Design review of a minibinder against a Bacillaceae HNH endonuclease

Target sequence: MGIKGAAKTSRKKKIEELNITDFKLLPSAKPPLFHGYTVRKTVTDHLWRKKIRPLILEQQGKKCSICGWTPENDTEIRHLHLHEIEEYDFLNKICNLIDIQLICKKCHSFQHIIRTELVSTKEQWEDLMQHFIKVNECSPEIVDDFDVIIAKALQSEGYKRKFLELSSLDEIIELGQKPVRFTIDPHIPYAQELIKQVEKKGLLYESKS

Starting binder sequence: MSITDKIFAATLKEVLQQGIPSKEEVRKVIKKYMKEIGGDDDDDEDLTLMLLEQVRFFLKVRKYL

The predicted pose of the binder on its target:
Amino acid sequence: MGIKGAAKTSRKKKIEELNITDFKLLPSAKPPLFHGYTVRKTVTDHLWRKKIRPLILEQQGKKCSICGWTPENDTEIRHLHLHEIEEYDFLNKICNLIDIQLICKKCHSFQHIIRTELVSTKEQWEDLMQHFIKVNECSPEIVDDFDVIIAKALQSEGYKRKFLELSSLDEIIELGQKPVRFTIDPHIPYAQELIKQVEKKGLLYESKS
Amino acid sequence: MSITDKIFAATLKEVLQQGIPSKEEVRKVIKKYMKEIGGDDDDDEDLTLMLLEQVRFFLKVRKYL
């Protein structure tokens, strides 16, 4: 005589009911057709590592902007990663660099969550789930079906209609033929030098006036 | 258009005809098009992983959203 749950919630209903507004740490992933294309890969290591990184460390402090983790020594400083905050225009294939954040290795793993899921051992994944619970101060059962959280986060980034409408394979093929071009938010440290290097490679998007 | 984006598009076209494919089924289709479109790069595991990531992103959006 087993009692089965009378209200078995569909995953779509769980996604609809999930409230993520108080979460400091949310999963994210780079969308298809933009992989391999970043401002970081377009500019010199000297600009990135010798100019931008030191300035961001000075301006934001030596701490994770998401969870507040601080390195205890110089060896641990390498675990603070520069993370590009990007927005995407799929129709024009534009990657807009909005910001650069300093985040720890664990929080950074959530920013490419689909890759993290593919490459993590069970033990590594469980450690990340404990980090997620701790940072967000949420109930442990929240992570029992982490796909619900991923789906909600992607929904909040507006991927719902963009990829449902891209079920036309001709549109995917057409978008794949366009090169990715970039914009760079002017408040980013060294933005004009970033713009110059991206423009030198022919990858700067300039909107028509 | 990059070779990577061509392999992604071809892979996705075939995968969507298969219903709900497993990770291993997607990986097999990726390897096929890496060879057919990318030449002899079918044993590039970094590229395979990047393509698998992209296909799984699309499938999650389609399945849940």

The 65-residue binder met the endonuclease mainly through its third helix, which ran past target P32, H35, I114, L118 and F163 to a pocket lined by R11, I15, D147 and A151. Its first helix rested on the target stretch from L169 to Q177. Structures and outcomes alike were computed, with a prediction standing in for any assay. Each variant edited the incumbent, the best binder so far, and was judged against it.

The first variant changed L to F at position 49, V to F at 61 and K to Y at 63. Binder L49 had rested on target R115, L118 and V119, V61 had touched Y159 and F163, and K63 had sat near the like-charged R11. The edits were predicted to destabilize the complex greatly. F49 kept the same partners, F61 reached target L154, Q155 and K160, and Y63 met K8. Binder Q54 lost its hydrogen bond to the target L33 backbone, so the larger rings may have shifted the helix.

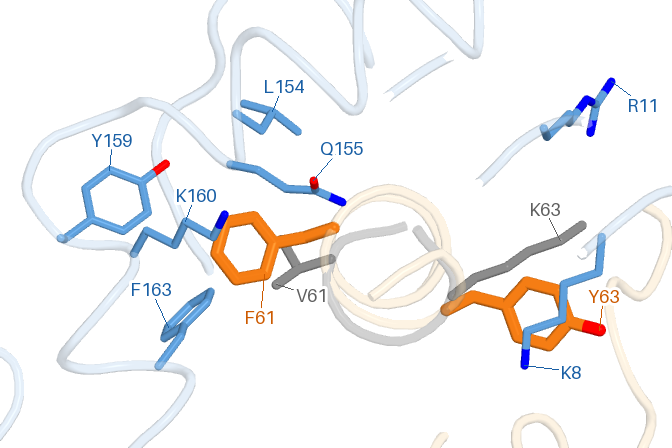
V to F at 61 and K to Y at 63 near target K8, R11, Q155 and F163, with old side chains gray, new ones orange and target residues blue. Only one of the repeated predictions is pictured each time, with dashes for its possible hydrogen bonds; some don't hold up in repeat predictions, and the text doesn't count them.

The second variant made L to D at position 49, K to E at 63 and L to Y at 65, where the leucine had touched target A151, L154, Q155 and K160. This set was expected to hurt badly. D49 only grazed the leucine's former partners, E63 formed no salt bridge with target R11, and Y65 retained just Q155 and K160. A carboxylate probably suited the greasy L118 and V119 surface poorly.

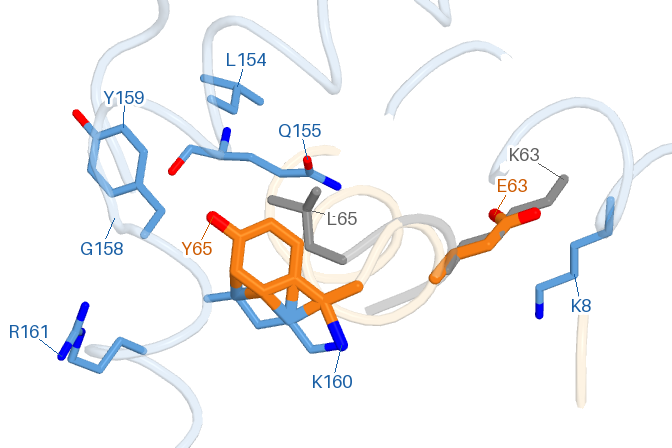
L to Y at 65 and K to E at 63, with target K8, L154, Q155 and K160.

Next came D to P at position 5, R to M at 56 and F to W at 57. Binder D5 had touched target G176, R56 had formed a salt bridge with E117, and F57 had sat among P31, P32, I114, Y159 and F163. The variant was predicted to stabilize the complex and became the incumbent, carrying all three edits forward. P5 stayed on target G176, M56 gave up the salt bridge, and W57 reached K160 and L164 while keeping P31, P32, I114 and F163. The broader indole may have filled this largely nonpolar hollow better, though it was never tested alone.

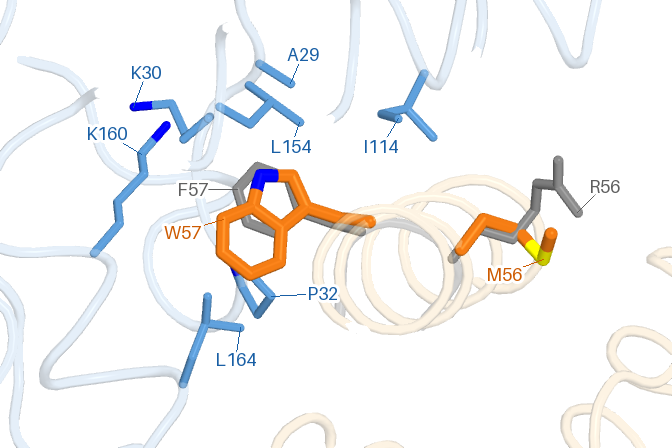
F to W at 57 and R to M at 56, with target P32, I114, K160 and L164.

The fourth variant changed A to Y at position 9, L to M at 12 and M to V at 56. Binder A9 had lain against target L169 and I173, while L12 and M56 had only brushed I172 and I114. A large destabilization was predicted. Y9 kept the alanine's partners and V56 settled on target I114, but M12 found no lasting contact, and binder F8 lost P32, L33 and I172. Bulk at 9 may have pushed the first helix outward.

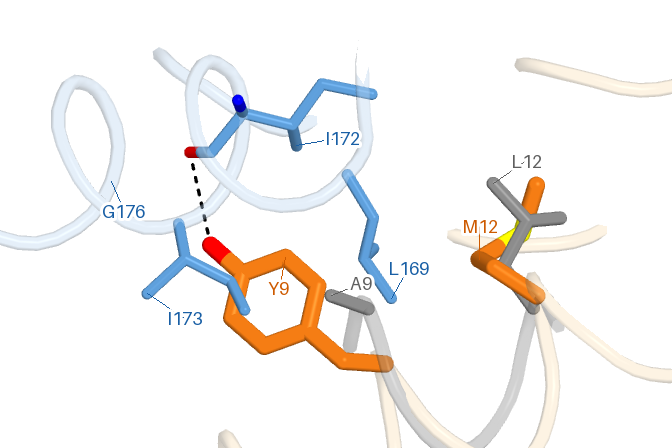
A to Y at 9 and L to M at 12, with target L169, I172 and I173.

The fifth made S to L at position 2, P to L at 5 and M to S at 50. Binder S2 had skimmed target Q177, P5 had touched G176, and M50 had leaned on H35. These edits were expected to help, and all three passed into the new incumbent. L5 spread across target I173, G176 and Q177, while L2 and S50 made only faint contact. Binder R62 also gained a hydrogen bond to the target L164 backbone. Wider nonpolar coverage might have contributed, but no single edit could be credited.

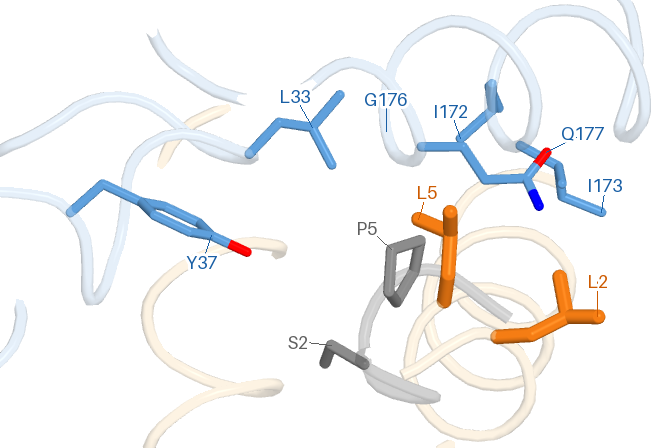
P to L at 5 and S to L at 2, with target I173, G176 and Q177.

The sixth variant combined L to F at position 5, S to P at 50 and L to F at 65. Binder L5 had covered target I173, G176 and Q177, S50 had grazed R115, and L65 had by then sat loosely near Q155 and L164. The combination was predicted to destabilize the complex severely. F65 settled against target Q155 and L164, but F5 lost Q177, and binder F8 left L33 and I172. Proline, lacking a backbone NH, may also have strained the third helix.

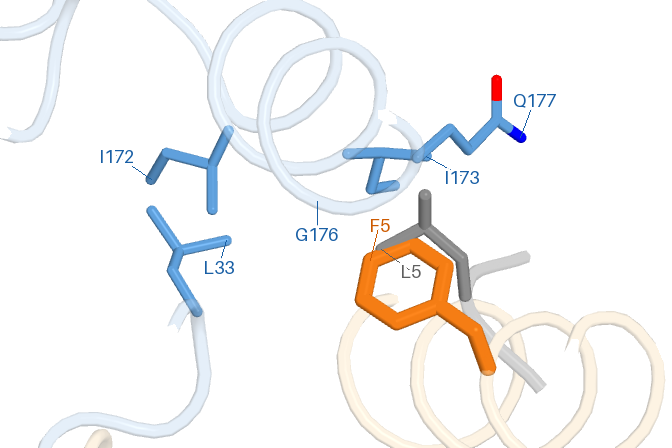
L to F at 5, with target I173, G176 and Q177.

In the seventh, the edits were A to W at position 9, Q to L at 54 and Y to K at 64. Binder A9 had touched target L169, I172 and I173, and Q54 had hydrogen-bonded to the L33 backbone beside P32 and H35. Y64 had filled the pocket of R11, I15, V148 and A151, hydrogen-bonding to D147. The variant was expected to hurt greatly. W9 lost target I172, L54 kept only P32, and K64 made no stable contact. Losing both the polar anchors and the ring in the pocket was a likely cause.

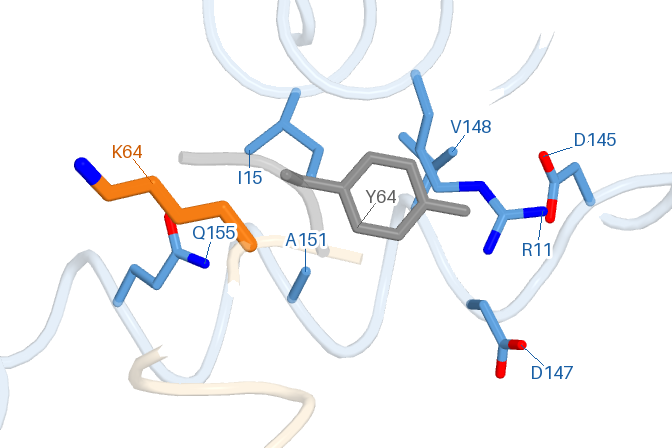
Y to K at 64, with target R11, I15, D147 and A151.

The eighth variant changed L to W at position 2, E to Q at 53 and F to Y at 58. Binder L2 had brushed target I173 and Q177, E53 had lain across H35, I114 and R115 with a salt bridge to the arginine, and F58 had touched P32, F163 and L164. Predicted stability was essentially unchanged, and the incumbent stayed. W2 rested on target Q177, Y58 kept only L164, and Q53 preserved the glutamate's packing without its charge. Shape and polarity at 53 thus seemed to matter more than the salt bridge.

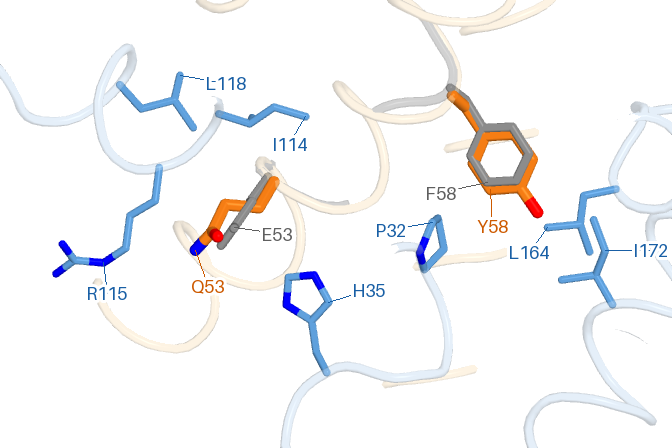
E to Q at 53 and F to Y at 58, with target H35, R115 and L164.

Then came K to Q at position 6, L to I at 12 and Q to L at 54. Binder K6 and L12 had grazed target I173 and I172, while Q54 had held the L33 backbone. The prediction was for a strongly destabilized complex. Q6 had no steady partner, I12 met target L169, and L54 touched P32 and H35 but could not hydrogen-bond. Both variants with leucine at 54 fared poorly, which suggested a need for the amide, although binder F8 also slipped off target L33 and I172 in both.

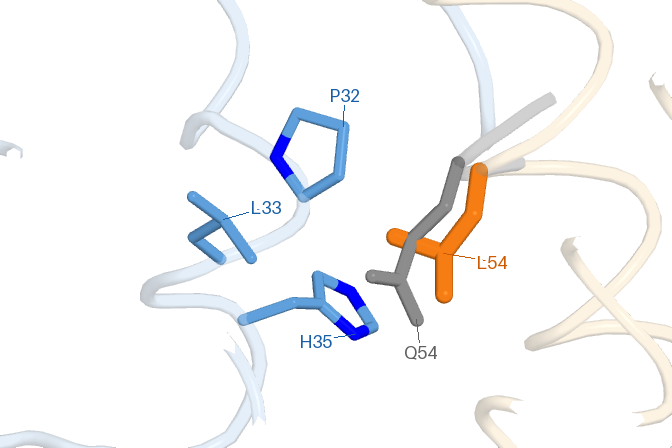
Q to L at 54, with target P32, L33 and H35.

The tenth variant made L to I at position 2, A to N at 9 and K to R at 13. Binder L2 had been peripheral, A9 had sat against target L169, I172 and I173, and K13 had touched L169 and hydrogen-bonded to the S167 backbone. It was expected neither to help nor to hurt, and was not kept. I2 lost contact and N9 retained only target I173, while R13 lay along L169 and I173 and formed a salt bridge with D170. That pairing may have offset weaker packing along the first helix.

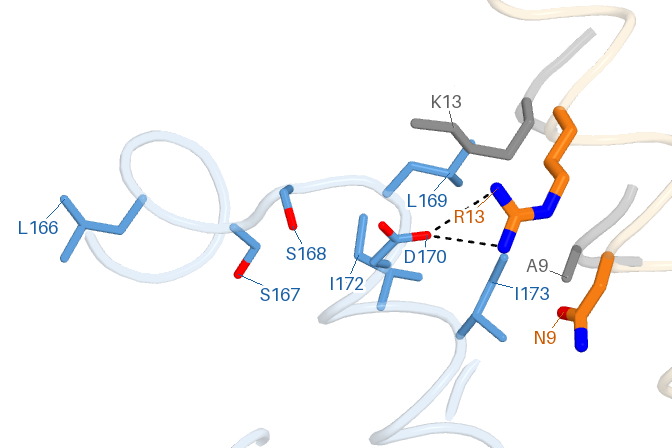
K to R at 13 and A to N at 9, with target L169, D170 and I173.

The eleventh changed A to M at position 9, S to K at 50 and E to I at 53. Binder A9 had faced target L169, I172 and I173, S50 had skimmed R115, and E53 had paired with that arginine beside H35. These edits were predicted to destabilize the complex sharply. M9 kept only target I173, K50 found no partner, and I53 lost H35 and the salt bridge. Since glutamine had been tolerated at 53, isoleucine's branched, nonpolar shape was a likelier problem than the missing charge. Length at 9 may have added to it.

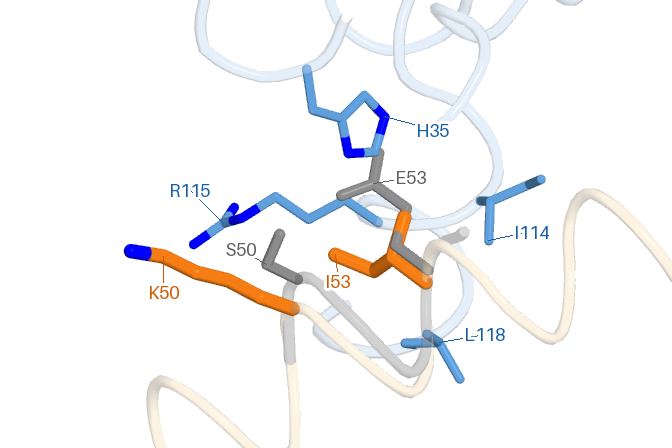
E to I at 53 and S to K at 50, with target H35, I114 and R115.

The twelfth variant made L to P at position 5, A to K at 10 and L to H at 65. Binder L5 had spanned target I173, G176 and Q177, A10 had brushed L169, and L65 had made loose contacts including R161. No real change in stability was predicted, so the incumbent remained. P5 touched only target G176, K10 lay against L169, and H65 hydrogen-bonded to R161. Either these gains compensated, or leucine at 5 contributed less than its contacts implied.

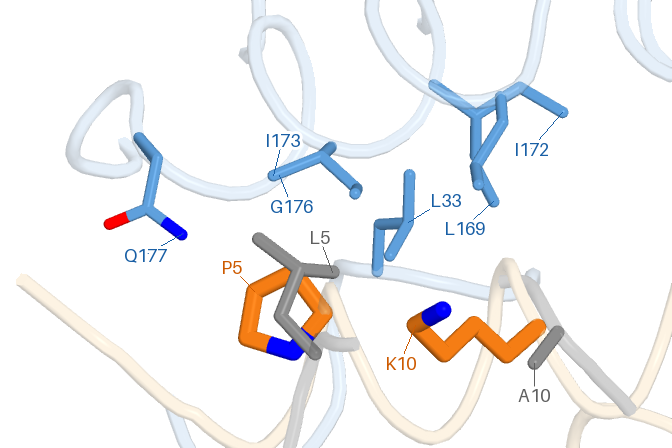
L to P at 5 and A to K at 10, with target L169, I173 and G176.

The thirteenth combined L to M at position 2, F to N at 8 and Y to F at 64. Binder L2 had grazed target I173 and Q177, F8 had touched L33 and I172, and Y64 had hydrogen-bonded to D147. The variant was expected to hurt. M2 stayed peripheral and N8 disengaged, while F64 kept the tyrosine's packing but lost its hydrogen bond. The missing hydroxyl, the polar residue at 8, or both could have been responsible.

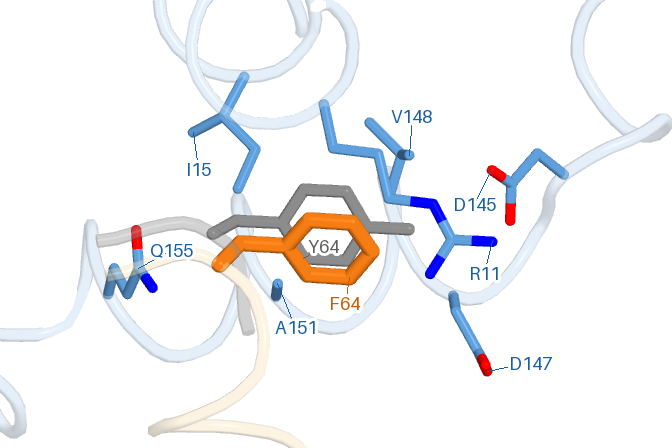
Y to F at 64, with target R11, I15, D147 and A151.

The fourteenth variant changed L to F at position 2, F to I at 8 and F to Y at 58. Binder L2 had lain near target Q177, F8 against L33 and I172, and F58 against P32, F163 and L164. Predicted stability held about level, and the edits were not adopted. F2 touched target Q177, Y58 met P32 and I172, and binder W57 gained a hydrogen bond to the A29 backbone. I8 made no lasting contact, so the contacts of binder F8 appeared dispensable here, and their loss in earlier variants may have been more symptom than cause.

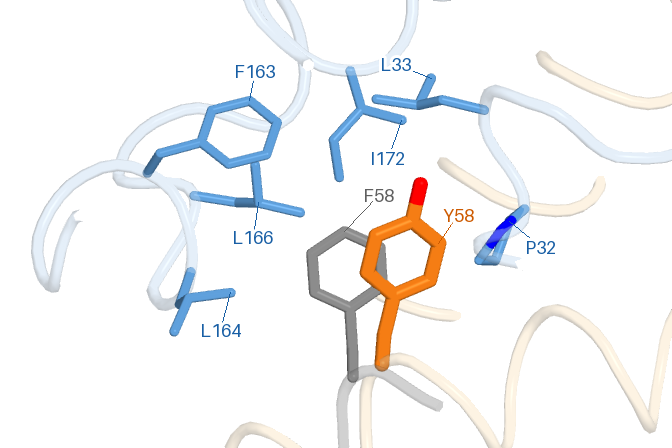
F to Y at 58, with target P32, F163, L164 and I172.

The fifteenth made L to I at position 52, E to R at 53 and Y to P at 64. Binder L52 had touched target L118, E53 had paired with R115, and Y64 had occupied the pocket by D147. The set was predicted to destabilize the complex greatly. The model could not place this binder reliably, so no contacts could explain the result. Plausibly, R53 repelled target R115, while P64 removed the ring and disturbed the helix end.

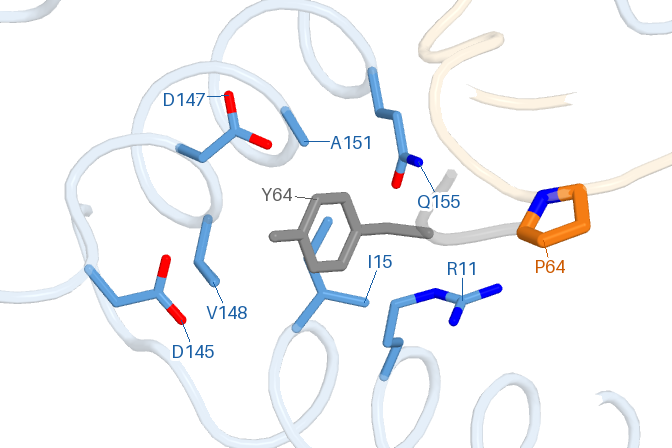
Y to P at 64, with the variant laid onto the incumbent's pose beside target R11, I15 and D147.

The best design was the fifth variant, which had a confidently modelled interface and was predicted to form a more stable complex than the start. Its net edits were S to L at position 2, D to L at 5, M to S at 50, R to M at 56 and F to W at 57.

Final binder sequence: MLITLKIFAATLKEVLQQGIPSKEEVRKVIKKYMKEIGGDDDDDEDLTLSLLEQVMWFLKVRKYL

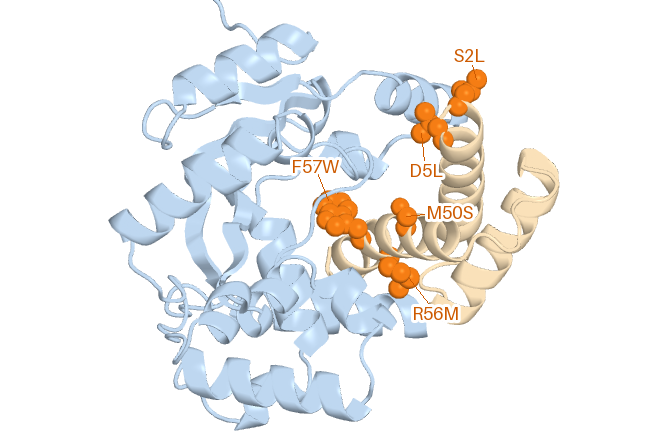
The whole final complex, with the target pale blue, the binder pale orange and side chains that differ from the start as orange spheres.

Because edits always came in groups, the preferences at single positions remained inferences. The predictions favored a third helix with leucine at 49 against target L118 and V119, tryptophan at 57 among P32, I114 and F163, phenylalanine or tyrosine at 58, and tyrosine at 64 reaching D147. Between these they favored polar side chains: glutamate or glutamine at 53 beside target R115, and glutamine at 54 for the L33 backbone. Binder K60, never edited, formed salt bridges with target E117 and D147. On the first helix, the predictions favored a small residue at 9 facing target I173 and accepted leucine or proline at 5, while position 2 was permissive.

The predictions disfavored variants with long or bulky residues at 9, isoleucine or arginine at 53, leucine at 54, any tested replacement at 12, 49, 63 or 64, phenylalanine at 61, phenylalanine or tyrosine at 65, or proline in the third helix.